# Nanobody design against a VWA domain-containing protein

Target, a VWA domain-containing protein: MQKPARFLVIIDAGGSMVARLFDDTRALVSEIDASTEEVAVMTAALTPTRTALDADWDEALQGHSRAERAGAEVYTLDV

Starting nanobody (both chains numbered sequentially): QVQLVESGGGLVQPGRSLRLSCAASGYISSSSIMAWYRQAPGKQRELVASINSNGKAGYADSVKGRFTISRDNGKNTVYLQMNSLKPEDTAVYYCNVNLESYWGQGTQVTVSS

The two are predicted to dock like this:
Amino acid sequence: MQKPARFLVIIDAGGSMVARLFDDTRALVSEIDASTEEVAVMTAALTPTRTALDADWDEALQGHSRAERAGAEVYTLDV
Amino acid sequence: QVQLVESGGGLVQPGRSLRLSCAASGYISSSSIMAWYRQAPGKQRELVASINSNGKAGYADSVKGRFTISRDNGKNTVYLQMNSLKPEDTAVYYCNVNLESYWGQGTQVTVSS
Repeated sequence: MQKPARFLVIIDAGGSMVARLFDDTRALVSEIDASTEEVAVMTAALTPTRTALDADWDEALQGHSRAERAGAEVYTLDV
Repeated sequence: QVQLVESGGGLVQPGRSLRLSCAASGYISSSSIMAWYRQAPGKQRELVASINSNGKAGYADSVKGRFTISRDNGKNTVYLQMNSLKPEDTAVYYCNVNLESYWGQGTQVTVSS
């Protein structure tokens, strides 16, 4: 049984935007294929957390390069 | 777990308006975003508009100024007011909660002379 998504993380992976949803433990819930325009629509309704190099997020995003993790944007879905 | 029921679609002439509704049930107040997507024949589903629990909204460029997303938090219902409809708005419209990959049956909007 999967916990609800609490975070949206936006990663620029070599010119392709990757959107990923994470639960409150920073475990991956799902991946979203999204264009740059769709990312702008998603994030316009969200509040950024701006914790790109937080140690907890560095571990959660280990599938990405260090440069990609450093540039990642984190948004909260529900507070 | 979430059940999504879209309604309000129909056949209308260009320049007319429609208002879509979507009731989300089984959903608790853990979601911060509701959205509308659409899928035209032969195309991939695309995000049209999003709105958070405080009413902050985002829109695709193709619908800015014509469509307005709104929500009623007490009813877990999201709306899409579609004005100045064009033939290119023809699609099945789907609501979405929390950007997750769960979909209802959608509601058909057809804009044709």

All structures and outcomes here are computed predictions, and none has been checked by experiment.

## 1. p.Ser32Lys and p.Asn98Phe

The binder's Ser32, in CDR1, rests against target Leu77 and Asp78 and hydrogen-bonds to the Asp78 backbone. Asn98, in CDR3, also touches Leu77. Predicted affinity falls sharply, so the starting design remains the template, the best design so far. No reliable pose emerges, perhaps because the larger side chains crowd Leu77.

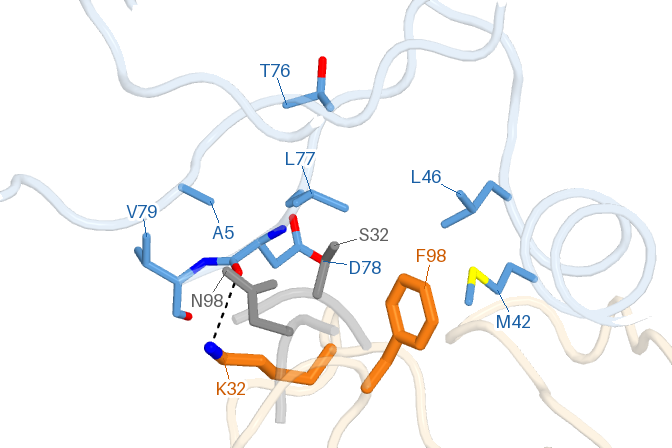
Swaps p.Ser32Lys and p.Asn98Phe near target Leu77 and Asp78, with old side chains gray, new ones orange and target residues blue. Here and below, any dashes link polar atoms that lie close in one sampled model; the text follows the consensus of the predictions, so the two can differ.

## 2. p.Ile33Ala and p.Leu99Ala

Ile33 in CDR1 lies against target Ala45 and Leu46, and Leu99 in CDR3 against target Leu8 and Met42. This candidate ranks far worse and cannot be placed with confidence. Trimming both side chains to methyl groups probably removes needed hydrophobic packing.

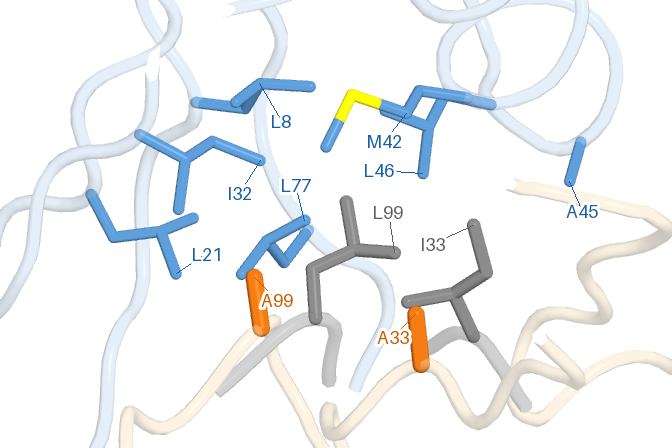
Swaps p.Ile33Ala and p.Leu99Ala with target Leu8, Met42, Ala45 and Leu46.

## 3. p.Ser32Val and p.Glu100Phe

Ser32 hydrogen-bonds to the backbone of target Asp78, and CDR3's Glu100 to that of target Ala5. Computed binding goes down steeply, leaving no dependable pose. Neither new side chain can hydrogen-bond, which may explain the loss.

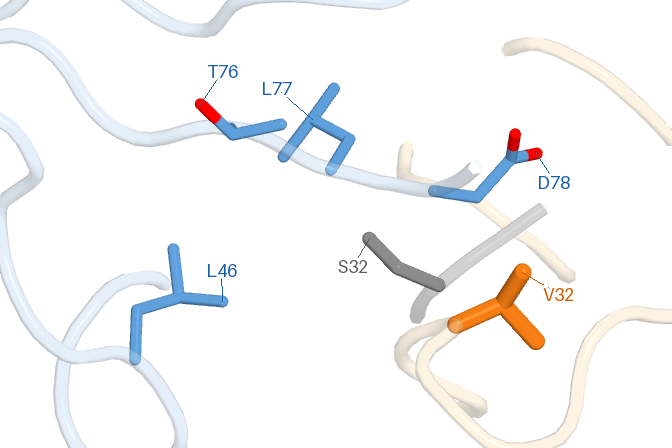
Swap p.Ser32Val beside target Leu77 and Asp78.

## 4. p.Ser31Gln and p.Gly58Leu

Ser31 in CDR1 grazes target Asp78, while Gly58 in CDR2 brushes the target helix at Val41 and Ala44. The pair is predicted to be strongly deleterious, and the pose becomes uncertain. Such light contacts explain little, though leucine may not fit where glycine faces the helix.

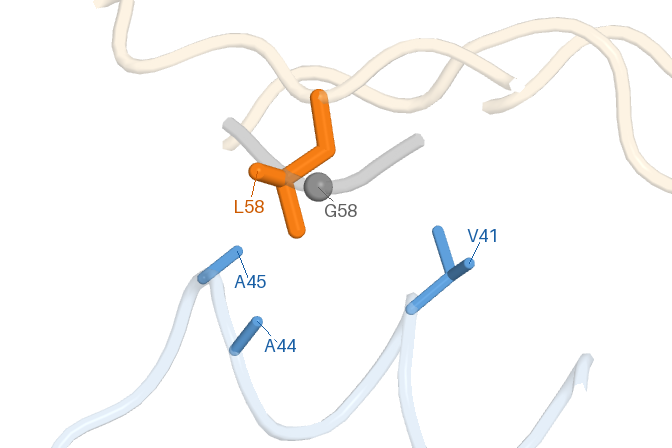
Swap p.Gly58Leu facing target Val41, Ala44 and Ala45.

## 5. p.Leu99Tyr and p.Glu100Lys

In CDR3, Leu99 touches target Leu8 and Met42, and Glu100 bonds to the target's Ala5 backbone. Predicted affinity rises, and this candidate becomes the template.

The binder shifts its pose. Tyr99 lies against target Leu21 and Met42, while Lys100 only skims target Gln2, Val29 and Ser30. Binder Ile33 gains target Leu21 and Leu77, binder Ser29 reaches target Pro4, and Ser32 lets go of Leu77 and Asp78. The aromatic ring plausibly suits this hydrophobic patch, but either swap could drive the gain.

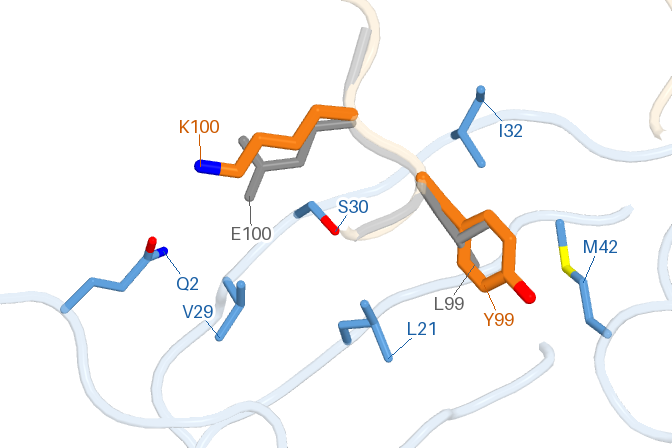
Swaps p.Leu99Tyr and p.Glu100Lys with target Gln2, Leu21, Val29 and Met42.

## 6. p.Ser32Thr and p.Asn52Leu

Ser32 now has no steady partner, and Asn52 in CDR2 only grazes target Leu46. Predicted binding is stronger, so both swaps enter the template.

Thr32 hydrogen-bonds to the target's Ala5 backbone and nestles against Ala5 and Leu77. Leu52 lightly touches target Leu46, Leu77 and Asp78. Binder Asn54 gains a bond to the Asp78 backbone, binder Ser30 takes over from Ser29 on Pro4, and binder Ser50 loses its bond to the target's Val41 backbone. Threonine probably helps by offering both a hydroxyl and a methyl group, although its effect is not isolated.

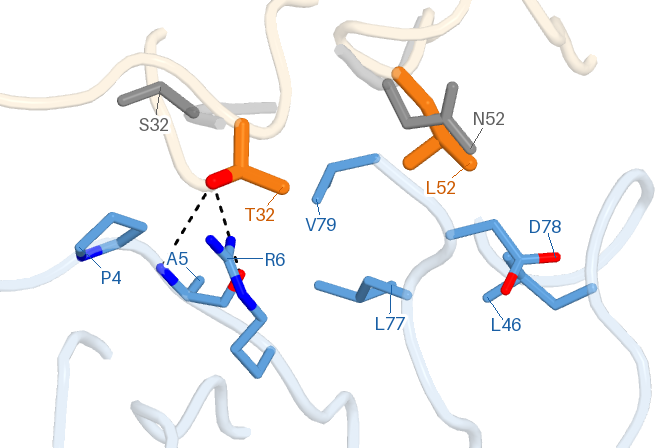
Swaps p.Ser32Thr and p.Asn52Leu with target Ala5, Leu46, Leu77 and Asp78.

## 7. p.Tyr59Ile and p.Ser101Asp

Tyr59 in CDR2 brushes target Val41, and Ser101 in CDR3 brushes target Glu31 and Ile32. The pair is predicted to be neutral, and the template stays. Ile59 keeps the faint contact and Asp101 has no steady partner, suggesting that both positions are peripheral.

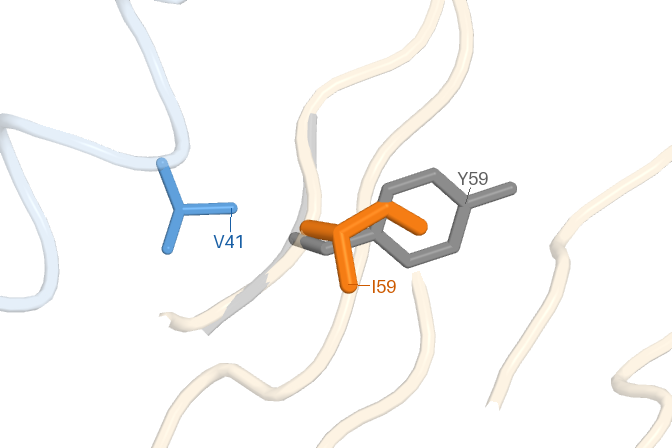
Swap p.Tyr59Ile next to target Val41.

## 8. p.Lys56Arg and p.Tyr99Leu

Lys56 in CDR2 rests on target Ala45, and Tyr99 on target Leu21 and Met42. Computed binding goes down. Arg56 keeps Ala45, bonds to its backbone and forms a salt bridge with target Asp78, while Leu99 retains tyrosine's partners. Leucine may fill the patch less well, and the added polar contacts may barely repay the cost of shedding water.

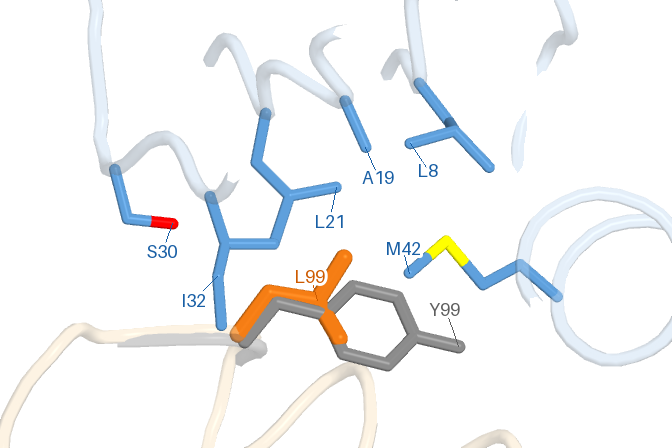
Swap p.Tyr99Leu among target Leu21, Ile32 and Met42.

## 9. p.Tyr59Trp and p.Asn98Arg

Tyr59 is in light contact with target Val41. Asn98 lies against target Leu21 and makes a backbone hydrogen bond with target Ser30. The candidate ranks much worse, with no trustworthy pose. A long, charged arginine may sit poorly beside Leu21, though tryptophan's bulk could also interfere.

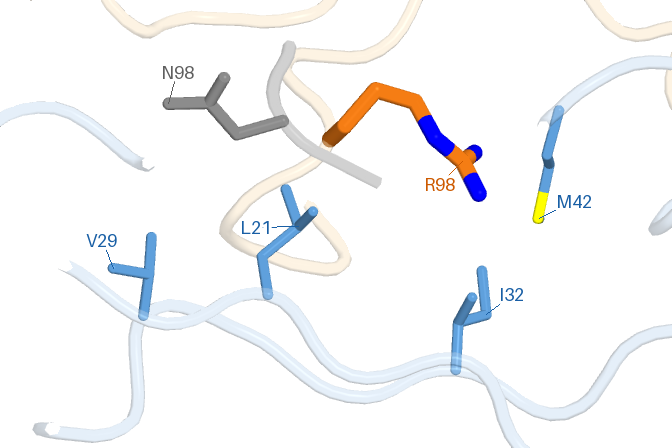
Swap p.Asn98Arg near target Leu21, Val29 and Ile32.

## 10. p.Ser30Leu and p.Lys56His

Binder Ser30 in CDR1 sits on target Pro4, and Lys56 on target Ala45. Predicted binding is much weaker.

The pose moves, leaving Leu30 skimming target Gln2 and His56 against target Leu46. Binder Ser31 gains target Val29, and Ile33 gains target Ile32 and Met42. However, Thr32 loses its Ala5 bond and its Leu77 contact, and binder Tyr27 leaves target Met1. The new packing apparently cannot replace these anchors.

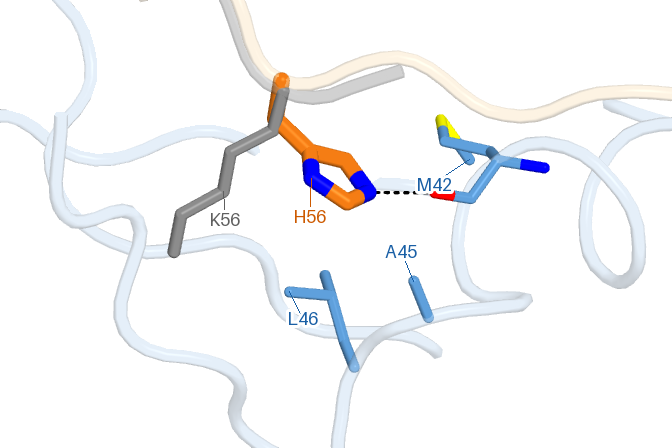
Swap p.Lys56His with target Met42, Ala45 and Leu46.

## 11. p.Thr32Pro and p.Ser50Gly

Thr32 bonds to target Ala5 and touches Leu77, while Ser50 in CDR2 grazes target Val41 and Met42. Predicted affinity falls a long way, and no credible pose is found. Proline lacks a hydroxyl and constrains the loop, and glycine may loosen the binder's own strand.

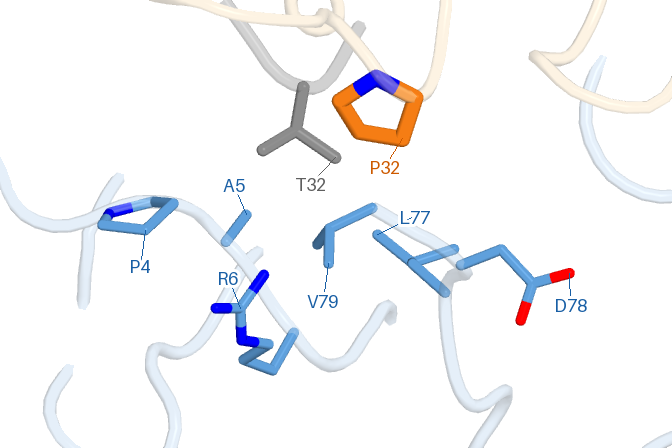
Swap p.Thr32Pro near target Pro4, Ala5 and Leu77.

## 12. p.Ile33Ala and p.Ser50Gly

Ile33 contacts target Leu21 and Leu77, and Ser50 lies at the edge of target Val41 and Met42. The combination is predicted to be highly deleterious, without a settled pose. Alanine is probably too short to bridge the leucines, but p.Ser50Gly, shared with candidate 11, could also be responsible.

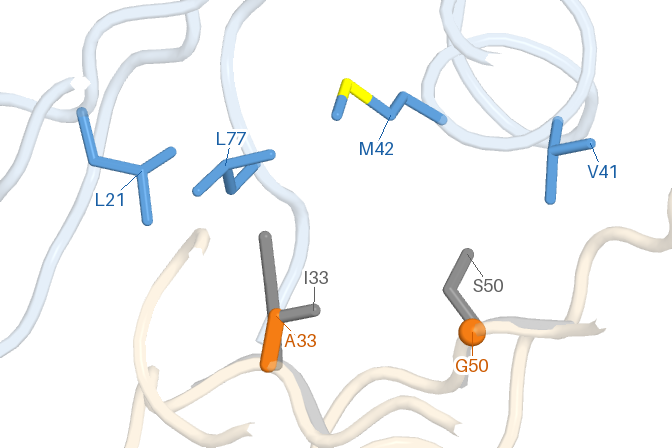
Swaps p.Ile33Ala and p.Ser50Gly with target Leu21, Val41, Met42 and Leu77.

## 13. p.Thr32Phe and p.Ser101Val

Thr32 sits between target Ala5 and Leu77, and Ser101 skims target Glu31 and Ile32. Computed binding goes down sharply.

Neither new residue holds a steady contact. Binder Ser30 leaves Pro4, framework Leu47 loses its backbone bond to target Glu38, and Lys100 loses a bond to target Gln2. Since position 101 tolerates a swap in candidate 7, the likelier cause is a ring too large for threonine's site.

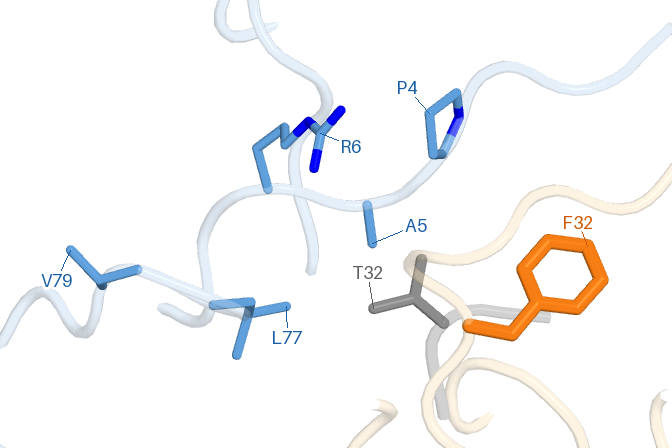
Swap p.Thr32Phe among target Ala5, Arg6 and Leu77.

## 14. p.Ser30Val and p.Tyr59Met

Binder Ser30 leans on target Pro4, and Tyr59 grazes target Val41. Predicted affinity is essentially unchanged, so the template is kept. Val30 and Met59 preserve those contacts, suggesting that neither original hydroxyl is essential.

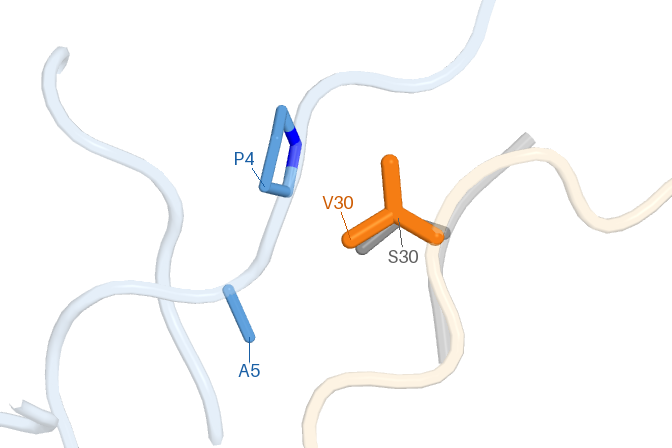
Swap p.Ser30Val beside target Pro4 and Ala5.

## 15. p.Ser53Asp and p.Tyr99Phe

Ser53 in CDR2 brushes target Val79, and Tyr99 covers target Leu21 and Met42. This candidate ranks far worse.

Phe99 keeps those partners and adds target Ile32, and Ser50 regains its Val41 bond, so lost packing is no explanation. Asp53 now grazes target Asp78, where like charges may repel. The missing tyrosine hydroxyl could also matter.

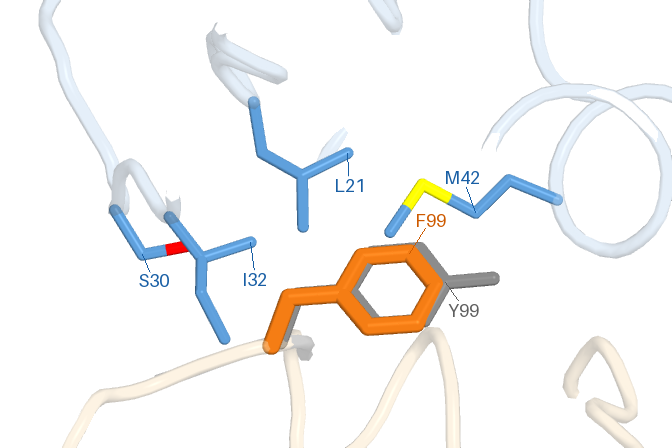
Swap p.Tyr99Phe with target Leu21, Ile32 and Met42.

## 16. p.Ser30Thr and p.Tyr99Trp

Binder Ser30 touches target Pro4, while Tyr99 meets target Leu21 and Met42. Predicted binding is far weaker.

Thr30 leaves Pro4 and grazes target Val79. Trp99 reaches target Leu8, Ile10, Ala19, Ile32, Val39 and Met42. Binder Ile33 and Ser50 gain Met42, and binder Tyr37 bonds to target Glu38. Meanwhile, Tyr27 loses Met1, Ile33 loses Leu21, and Leu47 loses its Glu38 bond. The larger ring may bury itself at the expense of the surrounding fit.

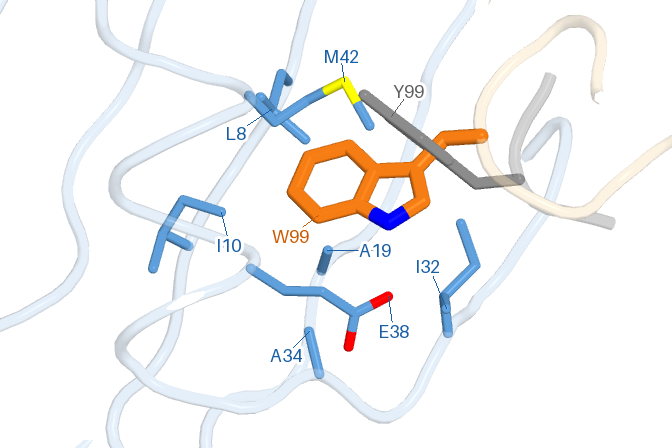
Swap p.Tyr99Trp among target Leu8, Ile10, Ile32 and Met42.

## What the predictions favor

Candidate 6 is the best overall, carrying p.Ser32Thr, p.Asn52Leu, p.Leu99Tyr and p.Glu100Lys. It ranks far better than the start, and its predicted interface is moderately confident.

Final sequence: QVQLVESGGGLVQPGRSLRLSCAASGYISSSTIMAWYRQAPGKQRELVASILSNGKAGYADSVKGRFTISRDNGKNTVYLQMNSLKPEDTAVYYCNVNYKSYWGQGTQVTVSS

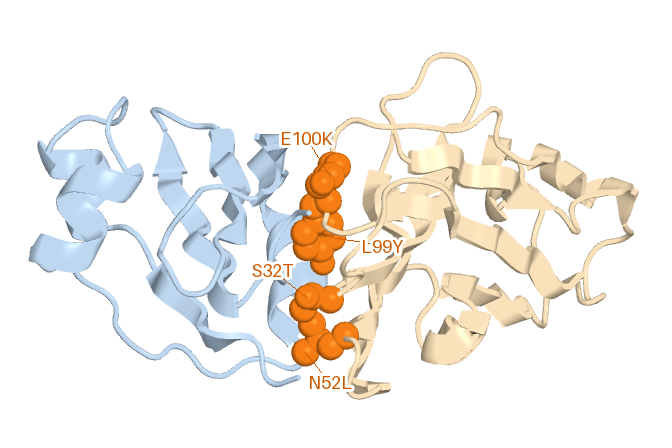
The final complex, with the target pale blue, the binder pale orange and side chains that differ from the start as orange spheres.

The predictions favor a binder that covers target Leu21, Met42 and Leu77 with well-fitting nonpolar surface, supplied by Ile33 and Tyr99. Framework Leu47 extends this onto the target helix at Glu38, Val41 and Met42. Around that core, they favor a small hydroxyl-bearing residue at binder position 32 and compact polar ones at 54 and 98, bonding to target Ala5, Asp78 and Ser30 respectively. At the rim, binder Tyr27, Ser30, Lys56 and Lys100 meet target Met1, Pro4, Ala45 and Gln2, while positions 59 and 101 tolerate some variation.

Because every swap comes paired, the cautions are inferences. The predictions argue against bulk or proline at binder position 32, bulk at 98, trimming Ile33, replacing Tyr99 and placing an acid near target Asp78. Extra contacts alone do not reliably raise predicted affinity, especially when existing anchors are lost.